The target was a 2Fe-2S iron-sulfur cluster binding domain-containing protein from Corynebacterium.

Target sequence: MTNSIPDDNSAGDDPADDSAATPSDAKPSTAHVFMEDTEEDIEWPAGKRLLYAMLDAGLDAPYGCTEGECGACQCVVEPHDNATTHMVHNNVLDEYDIADDMTLACQTVSDTPGGKFDVSYDF

Starting minibinder sequence: QRQQRRQQRRQRRRQQYKKSPHPLAYALYQAAYTRELLNQYPGSKSLRNVYEHNLDRYLIIAQQ

Backbone model:
């Protein structure tokens, strides 16, 4: 078998390639981000981690490990209209932090197509 | 308003962390890691808030 060349699949066989953001069937969310002395709305595409949505919008969002281990990306995410989120991985926040709407931005994905959220670092 | 919610969250956290199952070594690691990041970016208010949160969690757990 000489299939080491990508002729059969141009980027490998992984359908989770982020460059192929395919959830066109999922409406992006909106995050209203309070950043130091500013606030602005950013687009939060379906399936994208909140941290990267903020960085792509040019915000100076803090981060470190990006693996859910260090806590540098901690923030507060308050959903509107019963929107929800989940974290892919979390070794930082306990159940009490989560009950207070704390999340790890590097691991946080919106569950709600077209959801609206307030994001802040005042915790 | 945001400052009042911040104060309320801090009060709630102090009671909750007294019984936290969060390992002390992990709380220390998180405070130290974010302190180093803050040293590299000393003007970042967001990193300062994160570090202060991690430090407060560590100090509360360590007082047990």
């Amino acid at each position: 078998m000489t299939n080491s060349i990508p002729d059969d699949n141009s980027a490998g066989d992984d359908p989770a390639d982020d460059s192929a953001a395919t959830p066109s069937d999922a409406k992006p969310s909106t995050a209203h981000v309070f950043m130091e002395d500013t606030e602005e709305d950013i687009e939060w595409p379906a399936g994208k981690r909140l941290l990267y949505a903020m960085l792509d919008a040019g915000l100076d969002a803090p981060y470190g490990c990006t693996e859910g281990e260090c806590g540098a990306c901690q923030c507060v995410v308050e959903p509107h209209d019963n929107a929800t989120t989940h974290m892919v991985h979390n070794n930082v926040l306990d159940e009490y932090d989560i009950a207070d709407d704390m999340t790890l931005a590097c691991q946080t994905v919106s569950d709600t197509p077209g959801g609206k959220f307030d994001v802040s670092y005042d915790f | 308003q945001r400052q009042q919610r911040r104060q309320q969250r801090r009060q709630r956290r102090r009671q909750q962390y007294k019984k936290s199952p969060h390992p002390l070594a992990y709380a220390l690691y998180q405070a130290a890691y974010t302190r180093e990041l803050l040293n590299q970016y000393p003007g970042s208010k967001s990193l300062r808030n994160v570090y202060e949160h991690n430090l407060d969690r560590y100090l509360i757990i360590a007082q047990q």

Every structure and binding effect described here was predicted by computation rather than measured.

Design 1 introduced p.Val50Tyr and p.Arg57Tyr into helix 3 of the starting binder, and predicted affinity for the target was reduced. Bulky aromatic rings replaced a small branched side chain and a positively charged one. Neither binder could be placed reliably on the target, so no contact explained the decline, and the starting sequence remained the running best.

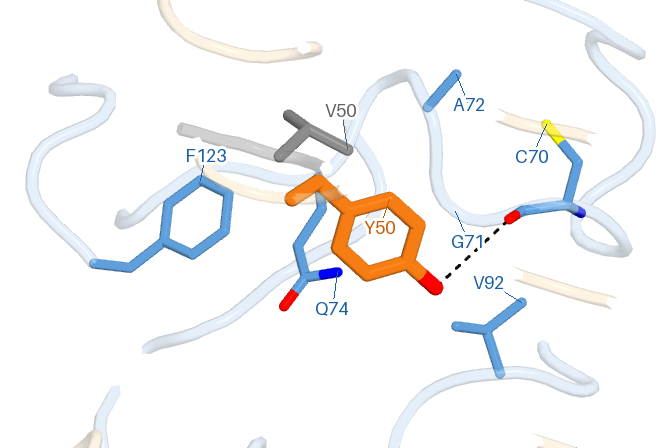
The p.Val50Tyr site, with the old side chain in gray, the new one in orange, and target residues including Ala72, Gln74 and Phe123 in blue. The close-ups each come from a single predicted structure, whose polar contacts are dashed; the text counts only contacts that most of the models share.

Design 2, the p.Gln30Asp form of the binder, was predicted to grip the target less tightly. A negative charge in helix 2 may have suited this acidic target poorly, although neither form had a dependable binding geometry to support that inference.

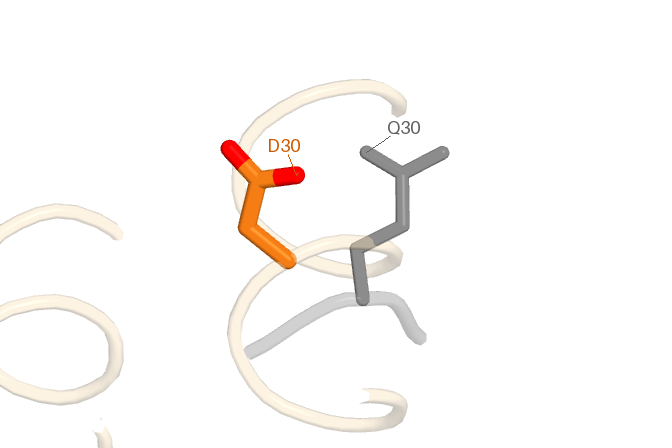
The p.Gln30Asp site, with the old binder superposed on the new pose and no target residue near enough to draw.

Design 3 carried p.Gln30Ile and was expected to associate about as readily as the running best. A hydrophobic side chain thus appeared better tolerated here than an acidic one. The binding mode stayed unresolved, and the mutation was not kept.

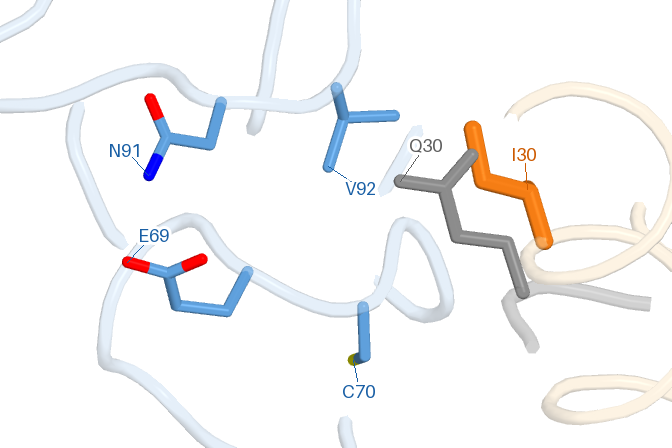
The p.Gln30Ile site with target Glu69, Cys70, Asn91 and Val92.

Judged against the running best, the modelled hold of design 4, p.Arg13Val, was neither appreciably firmer nor looser. The mutation removed a positive charge from helix 1, but no contacts could be assigned with confidence before or after it. The binder retained Arg13.

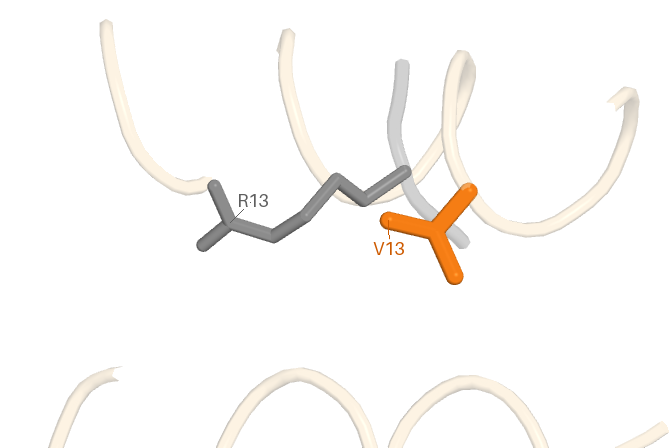
The p.Arg13Val site, with the old binder overlaid on the new pose and no target residue within drawing range.

Design 5, combining p.Arg2Lys, p.Thr34Phe and p.Leu37Phe, was predicted to bind much as the running best did. A charge-preserving exchange in helix 1 and two aromatic additions to helix 2 left the binder's placement uncertain, and none was carried forward.

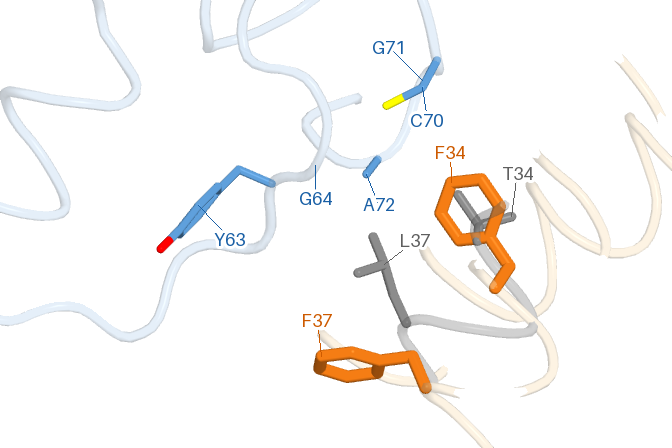
The p.Thr34Phe and p.Leu37Phe sites with target Tyr63, Gly64, Cys70, Gly71 and Ala72.

After p.Arg6Tyr and p.Val50Ile in design 6, predicted affinity was greatly improved. The complex now had a well-defined geometry. Binder Ile50, in helix 3, nestled against target Pro62, Ala72, Tyr121 and Phe123, while binder Tyr6, in helix 1, lay against target Asp122. Isoleucine is one carbon larger than valine and may have filled that hydrophobic patch better, although the two mutations were not tested apart. This design became the running best.

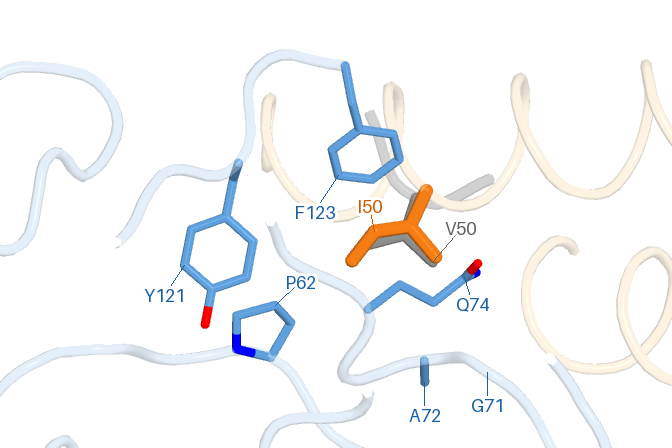
The p.Val50Ile site with target residues including Pro62, Ala72, Tyr121 and Phe123.

Design 7, bearing p.Arg9Glu and p.Ile50Met, was computed to grip the target far less tightly. In the running best, binder Arg9 in helix 1 formed a salt bridge with target Glu78, and binder Ile50 occupied the hydrophobic patch. Charge reversal could have created repulsion, and flexible methionine could have fitted less snugly. The variant had no reliable placement, and either mutation might have been responsible.

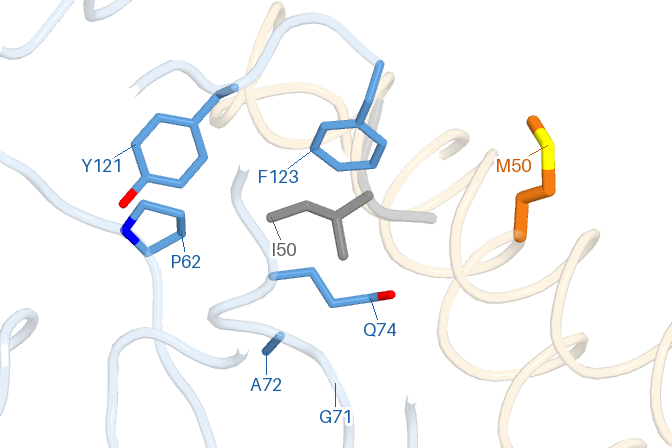
The p.Ile50Met variant superposed on the earlier design's pose, with target residues including Pro62, Ala72, Tyr121 and Phe123.

Design 8 paired the reversion p.Tyr6Arg with p.Arg57Val and was expected to associate far less readily than the running best. Binder Tyr6 had rested on target Asp122, and binder Arg57 had formed a salt bridge with target Asp97. Valine could not supply that ion pair, which offered one plausible cause, but the new complex was too uncertain to interpret.

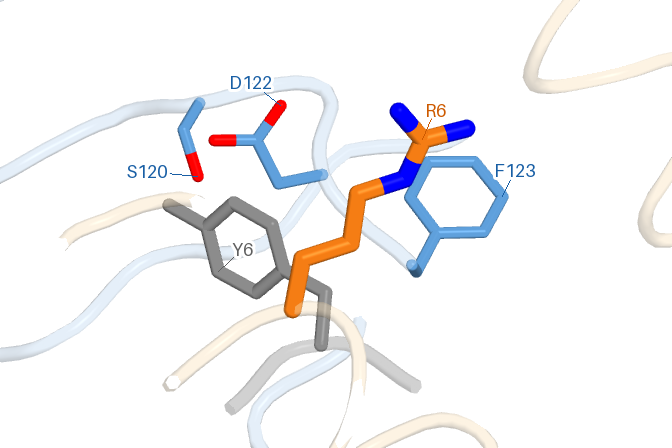
The p.Tyr6Arg site with target Ser120, Asp122 and Phe123.

In design 9, p.Pro21Ala and p.Ile50Phe gave a predicted hold far looser than that of the running best. Binder Pro21, in a loop, had only grazed target Tyr96, whereas binder Ile50 had been well packed. No trustworthy binding mode remained. A phenyl ring may have been too large for the patch, though removing proline could also have relaxed the loop.

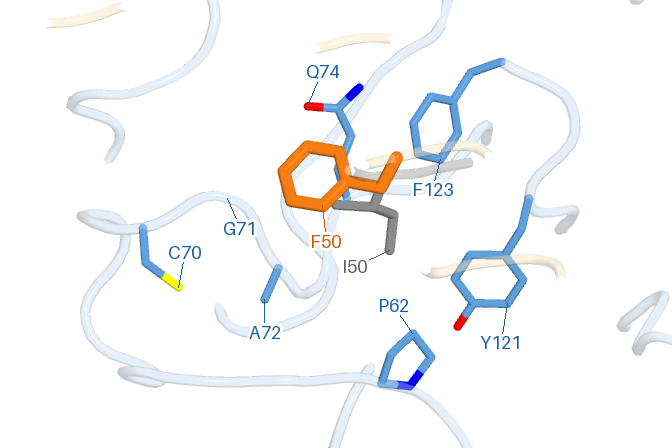
The p.Ile50Phe site with target residues including Pro62, Ala72, Tyr121 and Phe123.

Design 10, the p.Arg10Asn and p.Ser46Phe mutant, was predicted to bind less avidly than the running best. Binder Arg10 in helix 1 had brushed target Phe123, and asparagine made no persistent contact. Binder Ser46 in helix 3 had hydrogen-bonded to target Glu36 through both backbone and side chain. Phenylalanine kept the packing against target Pro62 and Tyr121 and also met Met35 and Glu36, but formed neither bond. Added packing may not have repaid that loss, and the salt bridge from binder Arg9 to target Glu78 also disappeared.

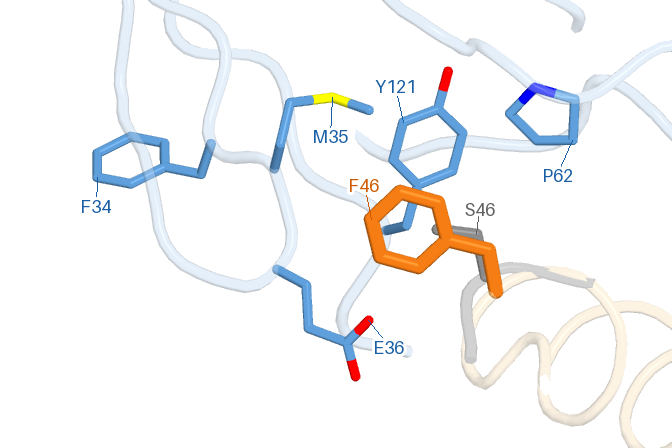
The p.Ser46Phe site with target Phe34, Met35, Glu36, Pro62 and Tyr121.

Computed affinity after p.Lys19Asp and p.Gln30Arg, in design 11, was sharply reduced. Binder residue 19, in helix 1, skimmed target Tyr96 in either form. Binder Gln30 had hydrogen-bonded to the backbone of target Glu69 and Asn91 while lying against Cys70 and Val92. Arginine instead reached target Gln74 and Asp97, and binder Tyr17 and Ser20 lost their respective hydrogen bonds to target Asp97 and Asp94. Its new salt bridge to target Asp97 seemingly came at the expense of a better-fitting network.

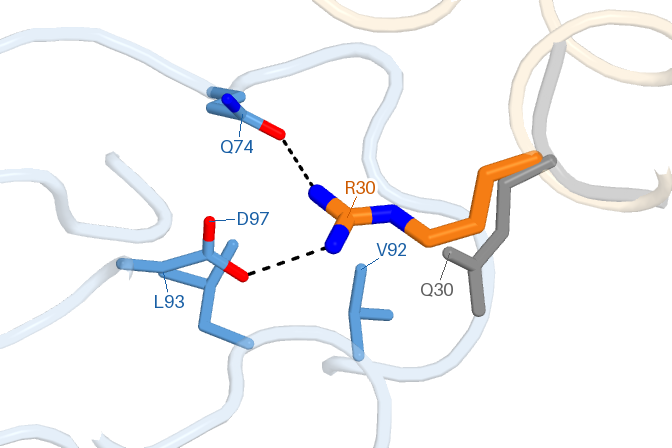
The p.Gln30Arg site with target Gln74, Val92, Leu93 and Asp97, the old binder superposed on the new pose.

Design 12, with p.Gln30Arg alone, was predicted to grip far less tightly than the running best. Its placement was unreliable, but the result showed that this mutation was damaging without p.Lys19Asp. Even on an acidic target, positive charge apparently could not substitute for an amide that reached the backbone.

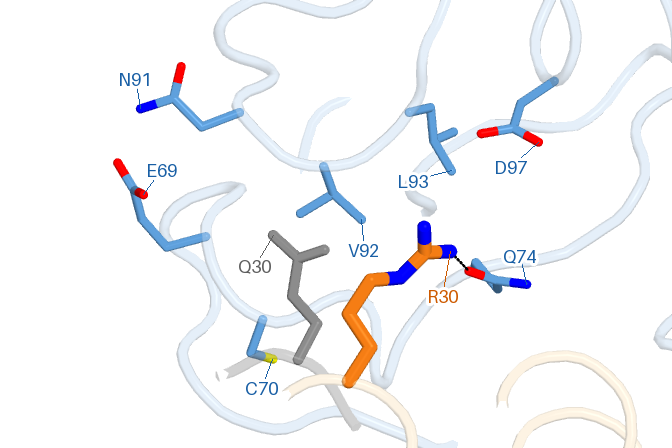
The p.Gln30Arg site with target residues including Glu69, Cys70, Asn91 and Asp97.

Design 13 combined p.Tyr6Arg, p.Gln16His and p.Tyr26Arg and was expected to associate far more readily than the running best, which it replaced. Binder Arg6 added a salt bridge to the existing packing against target Asp122. Further along helix 1, His16 preserved glutamine's contact with target Tyr96 and also touched and hydrogen-bonded to target Asp94. Binder Arg26, in helix 2, lay against target Asn91 as tyrosine had. Elsewhere, binder Arg57 traded its salt bridge for a hydrogen bond to the backbone of target Val92. Better complementarity to the acidic surface was a likely reason, though no single mutation could be credited. The tolerance of binder Arg6 here cast suspicion on p.Arg57Val in design 8.

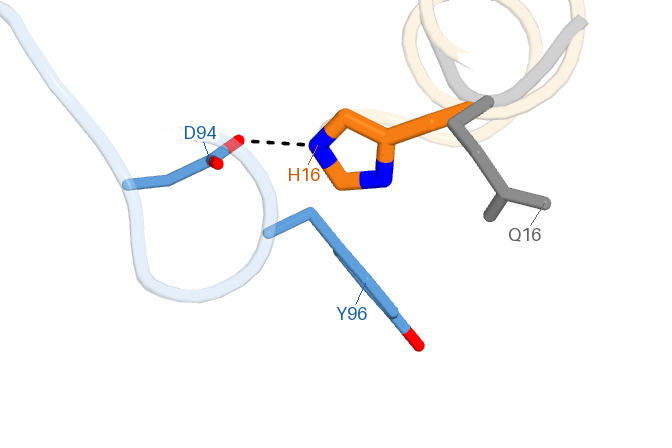
The p.Gln16His site with target Asp94 and Tyr96, the old binder overlaid on the new pose.

Judged against the running best, design 14, p.His22Ile, had a firmer modelled hold and was carried forward. This binder loop residue moved its contact from target Val92 to Asp94, and neighbouring binder Pro21 also settled against that aspartate, while binder Tyr29 lost contact with target Cys70. Isoleucine cannot pair with a carboxylate, so the benefit may have come from better seating of the loop.

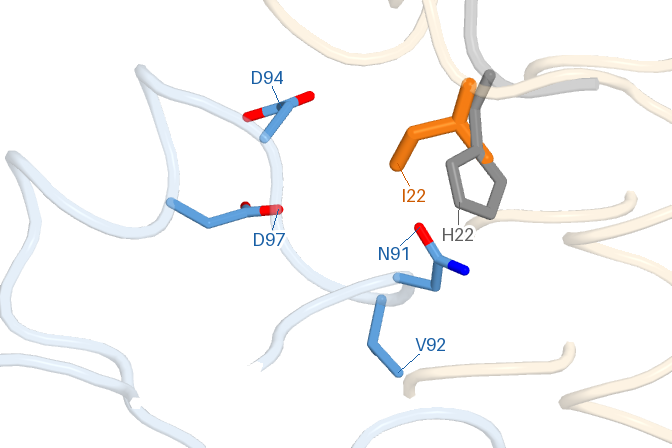
The p.His22Ile site with target Asn91, Val92, Asp94 and Asp97.

Design 15, the p.Leu47Val mutant, was predicted to bind far less avidly than the running best. Binder Leu47 in helix 3 had leaned on target Pro62, and with valine the complex was no longer well defined. Valine is shorter and less favourable in helices, so it may have fallen short of the proline or unsettled the helix.

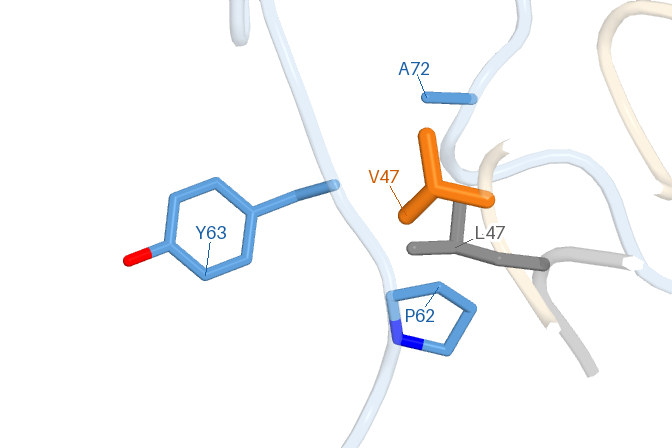
The p.Leu47Val site with target Pro62, Tyr63 and Ala72.

Following p.Ile22Leu, p.Gln30Asn and p.His53Val in design 16, predicted affinity was reduced. Binder Leu22 left target Asp94 and made only glancing contact with Asn91 and Val92. Binder Asn30 still touched target Cys70 but lacked glutamine's hydrogen bonds to the target backbone, plausibly because it was one carbon shorter. In helix 3, binder Val53 kept histidine's contact with target Phe123 but not with Met102. Each position gave something up, and their shares could not be separated.

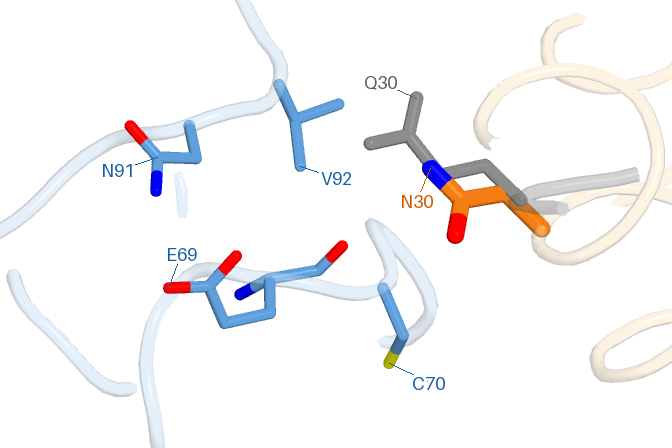
The p.Gln30Asn site with target Glu69, Cys70, Asn91 and Val92.

Design 17, the form carrying p.Pro23Gly and p.Asn49Ser, was computed to grip much less tightly. Binder Asn49 in helix 3 had hydrogen-bonded to the backbone of target Tyr121 and Phe123, whereas serine merely rested against the latter. Salt bridges from binder Arg6 to target Asp122 and from binder Arg9 to target Asp100 were also lost, despite new polar contacts nearby. Binder residue 23 made no lasting contact in either form, but glycine could have made its loop too flexible.

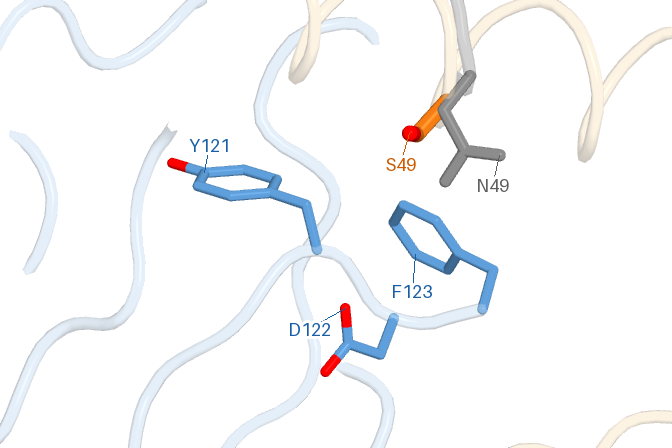
The p.Asn49Ser site with target Tyr121, Asp122 and Phe123.

Design 18 carried p.Lys45Tyr and was expected to associate less readily than the running best. Binder Lys45, in helix 3, had lain against target Glu36 and bonded to it through the backbone. Tyrosine lost that hydrogen bond, although it gained one to target Asp122 and packing against Met35. The same two salt bridges vanished as in design 17. Removing a positive charge beside an acidic target loop, together with these rearrangements, probably outweighed the gains.

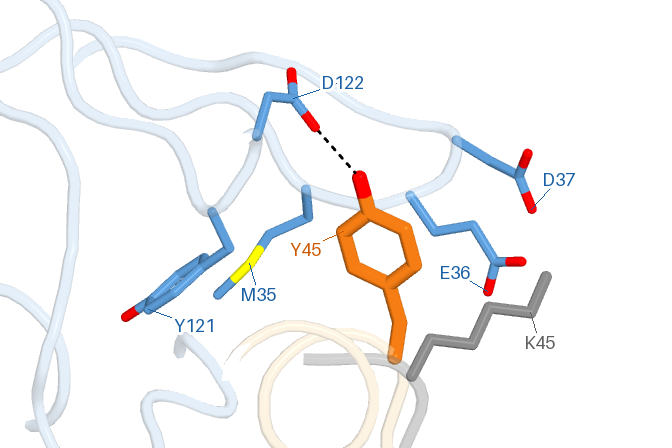
The p.Lys45Tyr site with target Met35, Glu36, Asp37, Tyr121 and Asp122.

With p.Tyr17Phe, p.Asn49Ser and p.Asn54Arg, design 19 had a far looser predicted hold than the running best. Lacking the hydroxyl, binder Phe17 in helix 1 no longer engaged target Asp97. Binder Ser49 bonded to target Glu36 instead of the backbone of Tyr121 and Phe123. In helix 3, binder Asn54 had hydrogen-bonded to target Gln74, while arginine reached the backbone of target Ala72 and Gln74 and touched Phe123. The whole binder shifted, suggesting that the mutations together disturbed its alignment on the target.

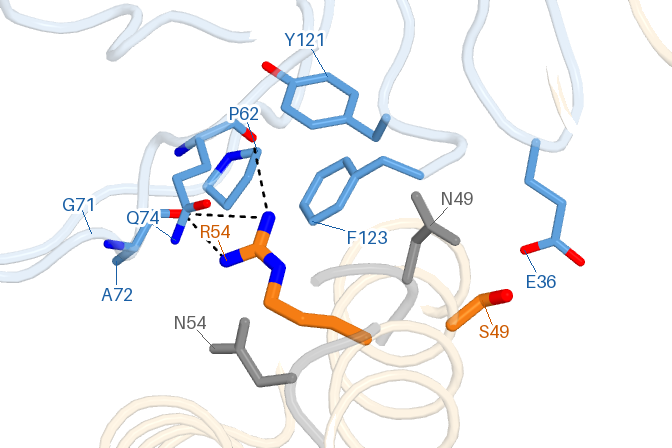
The p.Asn54Arg and p.Asn49Ser sites with target residues including Glu36, Ala72, Gln74 and Phe123, the old binder superposed on the new pose.

Design 14 was the best overall, with a confidently modelled interface and far stronger predicted binding than the starting sequence. It differed from that sequence by p.Gln16His, p.His22Ile, p.Tyr26Arg and p.Val50Ile, position 6 having returned to arginine.

Final sequence: QRQQRRQQRRQRRRQHYKKSPIPLARALYQAAYTRELLNQYPGSKSLRNIYEHNLDRYLIIAQQ

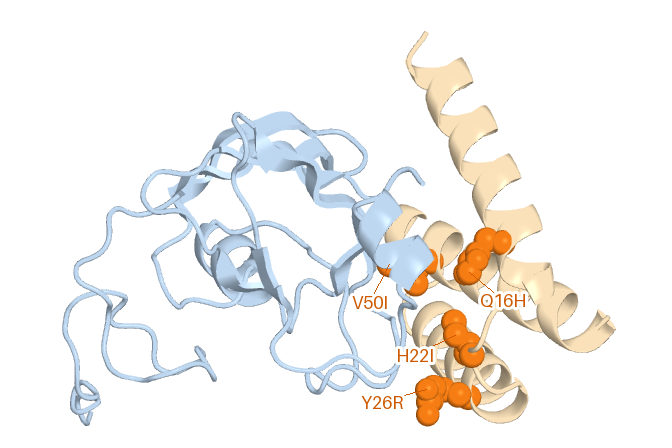
The whole final complex, with the target in pale blue, the binder in pale orange and side chains that differ from the start as orange spheres.

Taken together, the predictions favored a closely fitted aliphatic centre on binder helix 3, with Ile50 against target Pro62, Ala72, Tyr121 and Phe123, and binder Leu47 against the same proline. Around it they favored polar side chains of suitable reach: binder Gln30 and Asn49 for the target backbone, binder Lys45 and Ser46 for target Glu36, and binder Asn54 for target Gln74. At the acidic rim, the preferred design set binder Arg6 against target Asp122, binder Arg9 against target Glu78 and Asp100, binder His16 and Ile22 against target Asp94, and binder Tyr17 against target Asp97. It also had arginine at binder positions 26 and 57.

Single mutations supported the choices at binder positions 22, 30, 45 and 47, while the rest were inferred from combinations. The predictions disfavored arginine or aspartate at position 30, tyrosine at 45 and valine at 47. More tentatively, they argued against aromatic residues or methionine at 50, a bulky ring at 46, charge reversal at 9, and shortening the side chains at 30, 49 or 57.